Q: The target is an antibiotic biosynthesis monooxygenase from the FCB group of bacteria: MTENIFWLFEAVIKPGEYDNFKTVMEEMIASTEQEPGTSNYEFFLNADRTVCHIYERYADSDAALTHVGNFGANFAERFMASVEPKKFVVYGPASDPLKEVLDGFGVEYMTPLDGFAK

The starting binder is a nanobody, numbered sequentially along its chain: QVQLQESGGGLEQAGDSLRLSCAASGLTFDFYILGWFRQAPGKEREFVAYINSNGNRTYYTNSVKGRFTISRDNAKNTVYLQMNSLKPEDTAVYYCARLVFALKPADESEYDYWGQGTQVTVSS

Predicted structure:
Amino acid sequence: MTENIFWLFEAVIKPGEYDNFKTVMEEMIASTEQEPGTSNYEFFLNADRTVCHIYERYADSDAALTHVGNFGANFAERFMASVEPKKFVVYGPASDPLKEVLDGFGVEYMTPLDGFAK
Amino acid sequence: QVQLQESGGGLEQAGDSLRLSCAASGLTFDFYILGWFRQAPGKEREFVAYINSNGNRTYYTNSVKGRFTISRDNAKNTVYLQMNSLKPEDTAVYYCARLVFALKPADESEYDYWGQGTQVTVSS
């Protein structure tokens, strides 16, 4: 069983906000790359470039909390101004402190059932 | 644009009950934490309660625990504050607010949209 926490965040990019979204995304990627507990931070677009998915993977709940703190301090206002959030699904054994922070969003938590991660 | 409008304030006697409502307009109401704050005359605004997006977690400042209940109806984009066993020290303007993104949901600096407030006055 891994302690990893990972999630999928889905948001619609607001009309006319794509350039602002891209600018803040690039800054978020650069900042997140410096977090030693973050192993994946990947942005994806649908075919017409209006819906974004963000896949994020953290070593454990403490690593996820570090990222959320950096996001909140540096990027949240600009990022949230550029998108309309649609879905947030969190996988793994999230700790109570992490859940308290993430419950600020409409989160669906999925805990491990079976399988493997290499 | 998100807008928040409180209603239901009034003049009550100590021991009475009152229910405040906060109607919201916005496409993402059910994604966010909503909170109630209050400001008594000559005092700083203080946290009262918050409720998470699906309504299954609530938190209250100590002075209102057991007397006040926060709830929400996401189908109606409305958050409520049921205030029972009112005391004169509950006299304040009550504000509804939406949390931006929070590590500290009791901290008013984390809230980006505020209602205009509704006055609650409790006489002894």

Where is the site?

A: Mainly on the target's helical residues within Leu65 to Met80 and Lys99 to Asp103, plus strand residue Pro85 and the Gly104 to Gly106 loop. All structures and binding effects here are model predictions, not experimental findings.

Q: Take the binder's Ser53 to Gln in CDR2 and Phe101 to Val in CDR3. The start has no reliable pose to read contacts from. Good idea or bad idea?

A: Good idea: predicted affinity rises sharply, and this mutant becomes the incumbent. Gln53 rests on the target's Gly104 and Phe105, and Val101 on its Val68, Phe71 and Phe105. Valine may fit this hydrophobic patch better than a ring, though either replacement could be responsible.

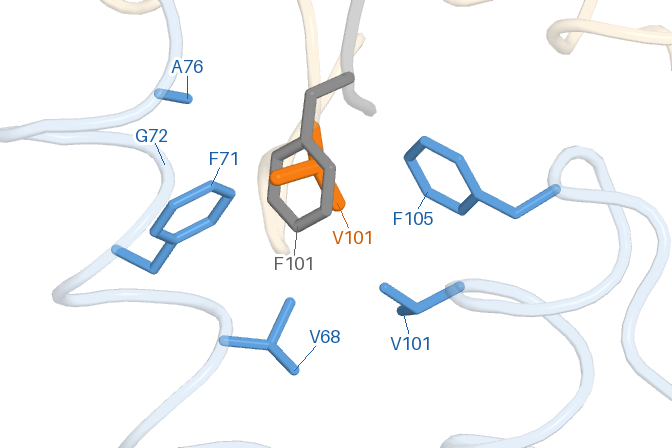
Phe101 to Val, with the old side chain gray, the new one orange and target residues, including Val68, Phe71 and Phe105, blue. Dashes in these pictures mark polar contacts in a single prediction; some don't hold up in repeat predictions, and the text doesn't count them.

Q: The binder's Asn52 grazes the target's Asp103 and Gly104, while its Leu103 lies against Leu65 and Gly69. What happens with Asn52 to His and Leu103 to His?

A: Predicted binding decreases greatly, and no dependable pose remains. A polar ring may substitute poorly for leucine's hydrophobic contact, but His52 could also contribute.

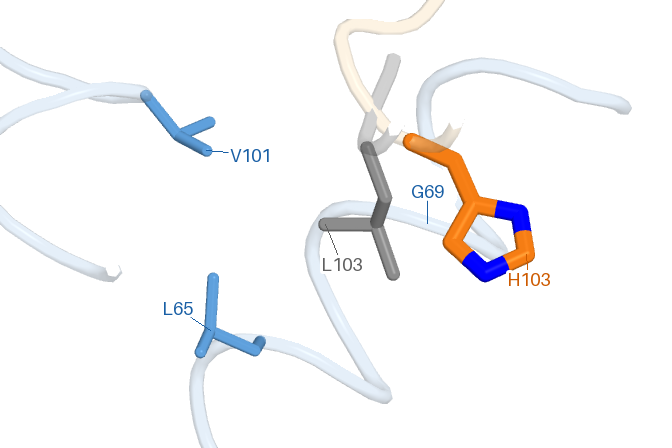
Leu103 to His, overlaid on the earlier pose, with the target's Leu65, Gly69 and Val101.

Q: Is binding lost with Val101 to Trp, where the binder meets the target's Val68, Phe71 and Phe105?

A: Yes, modelled binding declines steeply and the pose becomes uncertain. This replacement comes alone, so the likely lesson is that the patch lacks room for an indole.

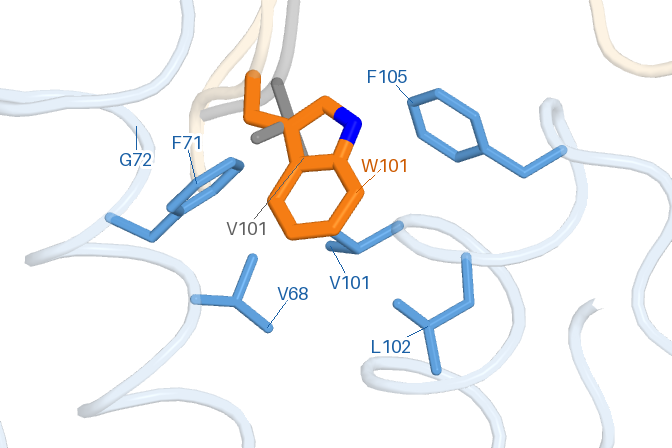
Val101 to Trp, with the target's Val68, Phe71 and Phe105.

Q: The binder's Tyr50, in CDR2, has no lasting contact. In CDR3, Val100 touches the target's Ala76 and Met80, and Asp112 sits against the like-charged Glu77. Would Tyr50 to Arg, Val100 to Trp and Asp112 to Arg bind any differently?

A: Yes, far more weakly in the prediction, with no settled pose. Arg112 should in principle suit Glu77, but any benefit may be swamped by Trp100's bulk or Arg50's charge.

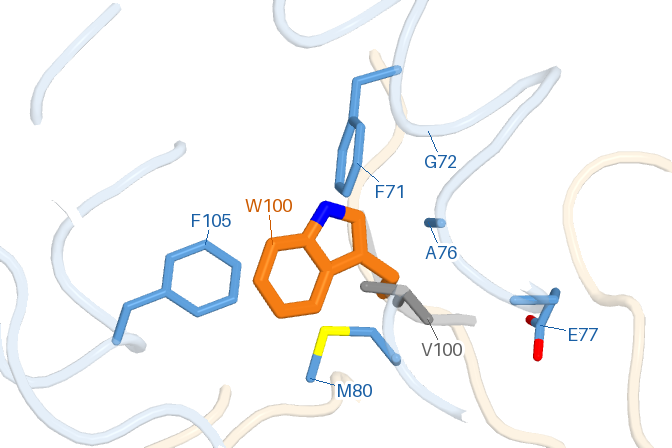
Val100 to Trp, with the target's Ala76, Glu77 and Met80.

Q: True or false: Ala102 to Val, at a CDR3 residue that only brushes the target's Val101, weakens the binder.

A: True, it is predicted to be much weaker and loses its defined pose. So light a contact doesn't explain that; perhaps branching disturbs the loop's shape.

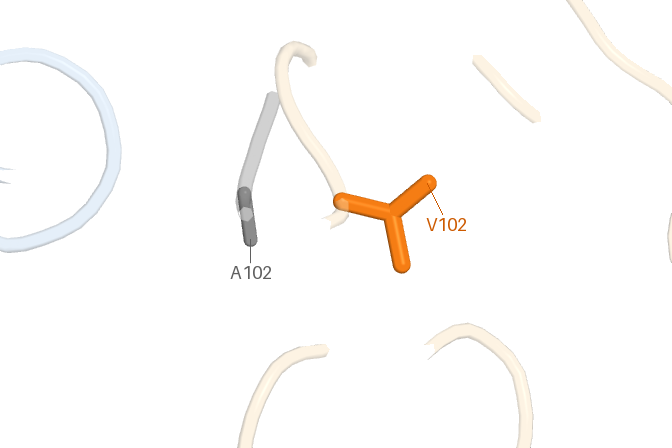
Ala102 to Val, with no target residue near enough to draw.

Q: The binder's Leu99, in CDR3, makes no consistent target contact. For Leu99 to Val, which way does binding move?

A: Upward: computed binding improves greatly, making this the incumbent. Val99 has no consistent contact either, so the effect is presumably indirect, perhaps through the way CDR3 is held.

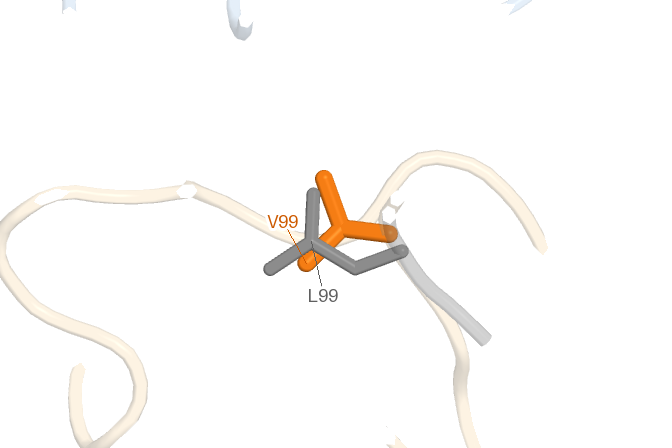
Leu99 to Val, with no target residue within drawing range.

Q: The binder's Phe31, in CDR1, rests on the target's Pro85, Asn52 now lies on Gly104, and CDR3's Tyr113 skims Glu77. Are Phe31 to Asn, Asn52 to Asp and Tyr113 to Lys a good idea?

A: A bad idea; predicted binding drops heavily. Asn31 only grazes the target's Met80, Pro85 and Phe105, Asp52 stays on Gly104, and Lys113 forms no salt bridge. The binder's Leu103 also leaves Leu65. Lost hydrophobic packing is a plausible cause.

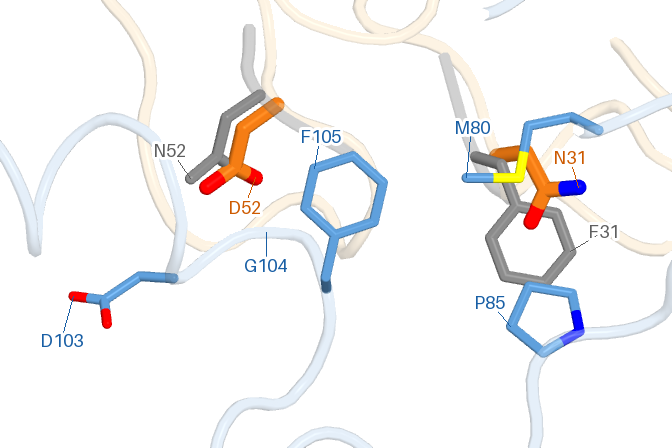
Phe31 to Asn and Asn52 to Asp, with the target's Met80, Pro85 and Gly104.

Q: The binder's Asn52 and Asn54, both in CDR2, touch the target's Gly104, and Asn54 hydrogen-bonds to Asp103's backbone. Asp112 remains near Glu77. What follows from Asn52 to Phe, Asn54 to Lys and Asp112 to Phe?

A: Modelled binding decreases sharply and the pose moves. Phe52 meets the target's Glu100, Phe112 meets Ala73, and Lys54 hardly reaches Gly106. The hydrogen bond disappears and the binder's Gln53 leaves Phe105, suggesting that CDR2 loses its anchor.

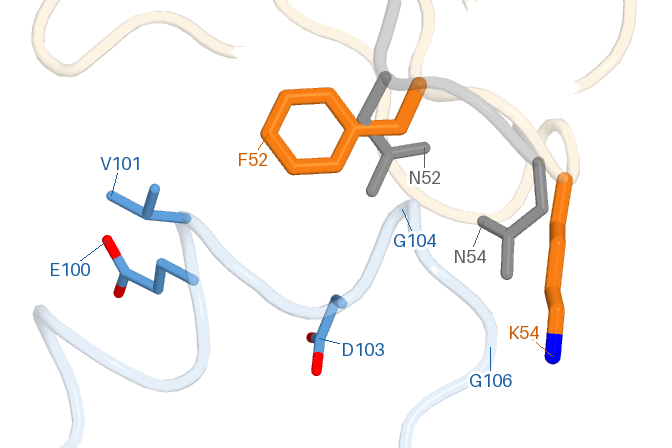
Asn52 to Phe and Asn54 to Lys, with the target's Glu100, Asp103, Gly104 and Gly106.

Q: In CDR3, Val100 contacts the target's Ala76 and Met80, Lys104 holds nothing steadily, and Tyr113 skims Glu77. Is binding lost with Val100 to Ile, Lys104 to Ser and Tyr113 to His?

A: No, predicted binding is about preserved, and the incumbent stays. Ile100 adds the target's Glu77, His113 still only skims it, and Ser104 remains uninvolved. The binder's Phe31 gains Met80, while its Val101 trades Val68 for Gly72. Gains and losses may cancel.

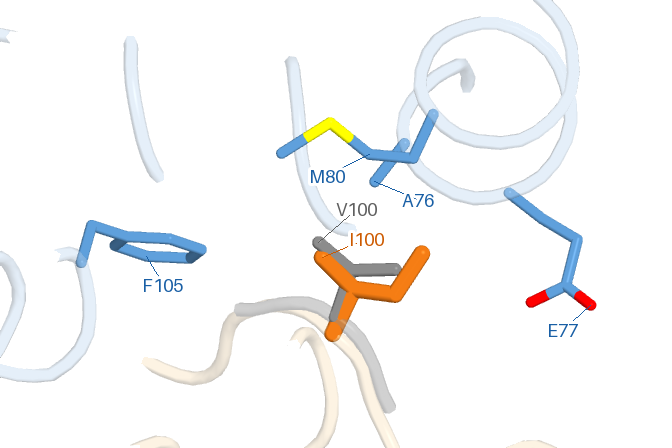
Val100 to Ile, with the target's Ala76, Glu77 and Met80.

Q: Would Phe31 to Val, at the target's Pro85, and Val100 to Tyr, at its Ala76 and Met80, change binding?

A: Yes, it is expected to be far weaker, with no trustworthy pose. Val31 may fall short of its partner, Tyr100 may crowd the helix, or both.

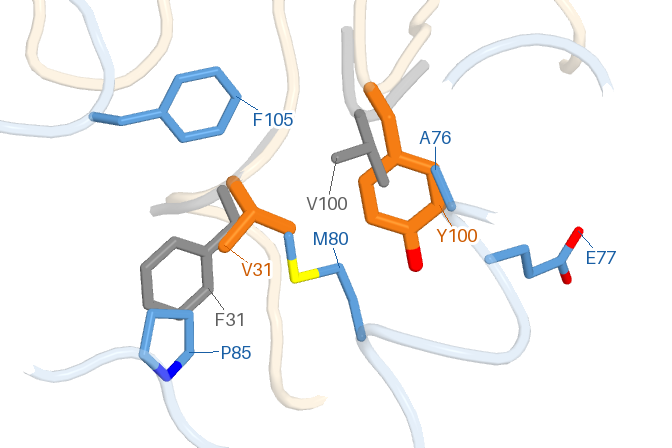
Phe31 to Val and Val100 to Tyr, with the target's Ala76, Met80 and Pro85.

Q: The binder's Tyr32, in CDR1, hydrogen-bonds to the target's Glu77, Asn52 touches Gly104, and Ala102 brushes the target's Val101. True or false: Tyr32 to Trp, Asn52 to Gln and Ala102 to Ser weaken binding.

A: True, and by a wide predicted margin. Trp32 loses Glu77, while Ser102 still makes only light contact. Gln52 gains hydrogen bonds to the target's backbone at Glu100 and Gly104, but the binder's Val100 leaves Met80 and its Val101 slides from Val68 to Gly72 and Ala76. The new bonds apparently cannot offset the losses.

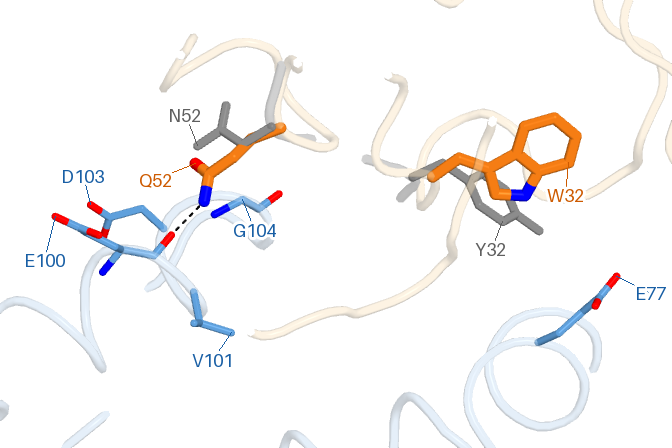
Tyr32 to Trp and Asn52 to Gln, with the target's Glu77, Glu100 and Gly104.

Q: The binder's Val100 covers the target's Ala76 and Met80, and its Val101 covers Val68, Phe71 and Phe105. Which direction for Val100 to Gly with Val101 to Phe?

A: Downward: computed binding deteriorates badly, and the pose is unresolved. Glycine removes a packing side chain, and phenylalanine probably overfills the neighboring patch.

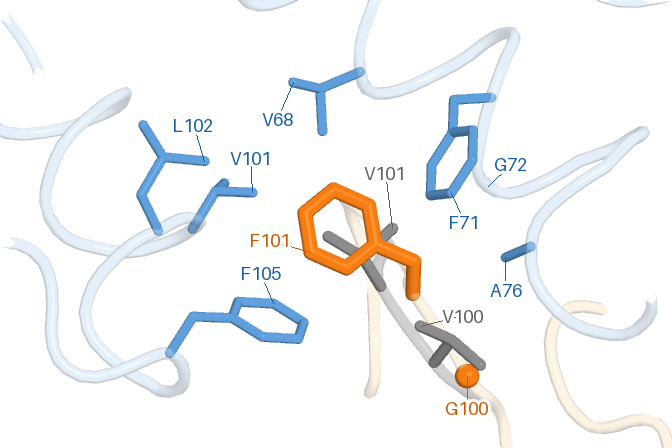
Val100 to Gly and Val101 to Phe, with the target's Val68, Phe71, Ala76 and Phe105.

Q: Now pair Val101 to Phe, on that same patch, with Asn54 to Lys, at the bond to the target's Asp103. Good idea or bad?

A: Bad; predicted binding falls steeply, with no clear placement. Crowding and a lost hydrogen bond are both plausible, and this mutant cannot separate them.

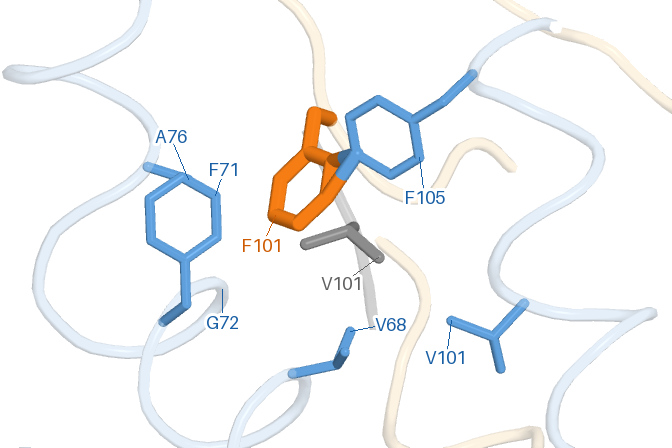
Val101 to Phe, with the target's Val68, Phe71 and Phe105.

Q: The binder's Gln53 lies on the target's Gly104 and Phe105, Asn54 bonds to Asp103, and Val100 meets Ala76 and Met80. What happens with Gln53 to Ser, Asn54 to Lys and Val100 to Gly?

A: Modelled binding decreases greatly, leaving no credible pose. The binder likely loses its grip on the target's loop and helix at once.

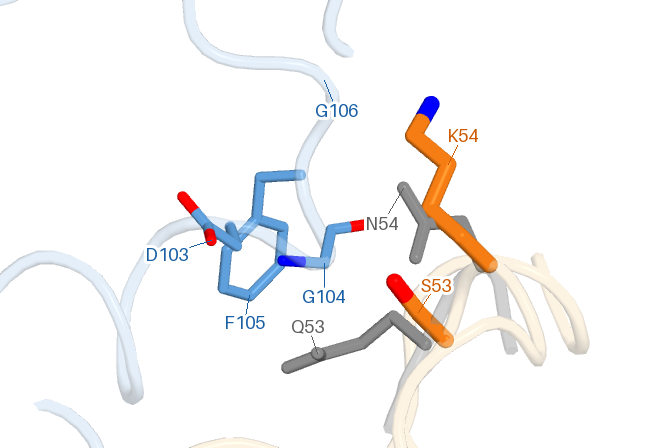
Gln53 to Ser and Asn54 to Lys, overlaid on the earlier pose, with the target's Asp103, Gly104 and Phe105.

Q: The binder's Arg98, in CDR3, forms a salt bridge with the target's Glu77, which Tyr113 skims. Val100 touches Ala76 and Met80. Is binding lost with Arg98 to Asn, Val100 to Ile and Tyr113 to His?

A: No, the prediction is a gain, and this mutant becomes the incumbent. Asn98 gives up the salt bridge, but His113 hydrogen-bonds to Glu77 and Ile100 adds Glu77 and Phe105. The binder's Phe31 gains Met80, and its Val101 gains Gly72. Ile100 and His113 brought no gain alongside Ser104, so removing arginine may let histidine engage, although no mutant tests that alone.

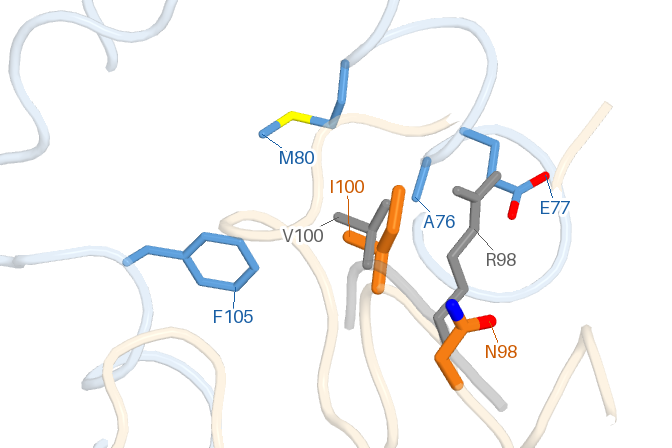
Arg98 to Asn and Val100 to Ile, with the target's Ala76, Glu77, Met80 and Phe105.

Q: The binder's Thr28, in CDR1, has no stable contact. Its Ile100 touches the target's Ala76, Glu77, Met80 and Phe105, and its Leu103 touches the target's Leu65, Gly69 and Val101. Would Thr28 to Ser, Ile100 to Phe and Leu103 to Gln bind differently?

A: Yes, more weakly in the model. Ser28 grazes Glu77, and Gln103 keeps only Leu65. Phe100 reaches Phe71 and Gly72 as the binder's Val101 loses them, suggesting that the ring displaces its neighbor.

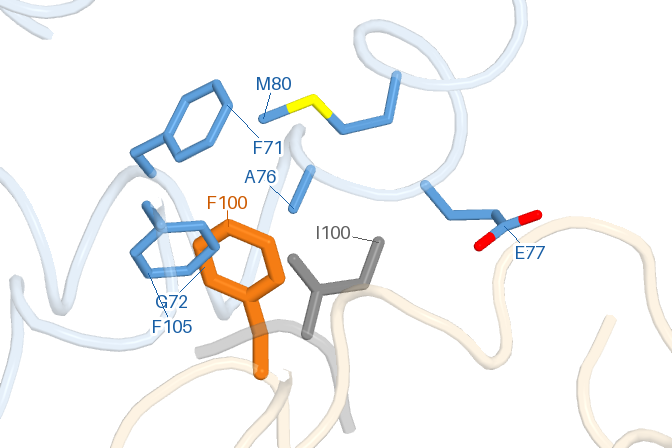
Ile100 to Phe, with the target's Phe71, Gly72, Ala76 and Met80.

Q: Which design is best overall?

A: The one carrying Gln53, Asn98, Val99, Ile100, Val101 and His113, predicted to bind far better than the start, with a confident interface: QVQLQESGGGLEQAGDSLRLSCAASGLTFDFYILGWFRQAPGKEREFVAYINQNGNRTYYTNSVKGRFTISRDNAKNTVYLQMNSLKPEDTAVYYCANVIVALKPADESEYDHWGQGTQVTVSS

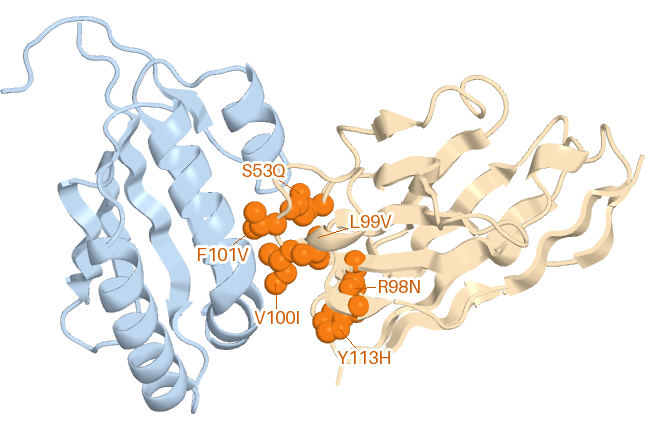
The final complex, with the target pale blue, the binder pale orange and side chains that differ from the start as orange spheres.

Q: What does this target want from a binder?

A: The predictions favor aliphatic side chains in CDR3: Ile100 against the target's Ala76 and Met80, Val101 against Val68, Phe71 and Phe105, and Leu103 against Leu65 and Gly69. The binder's Val99 and small Ala102 seem to support them indirectly.

Around that core, they favor aromatic Phe31 on the target's Met80 and Pro85, with Tyr32 and His113 hydrogen-bonding to Glu77. In CDR2, Gln53 and Asn54 hold the target's Asp103 to Phe105, while Arg57, never replaced, forms salt bridges with Glu100 and Asp103.

The clearest things to avoid are Trp101 and Val102, each unfavorable alone. Rings or glycine at binder position 100, Phe101, polar residues at 103, smaller ones at 31, Lys54 and replacements of Asn52 also accompany predicted losses, though only in combinations.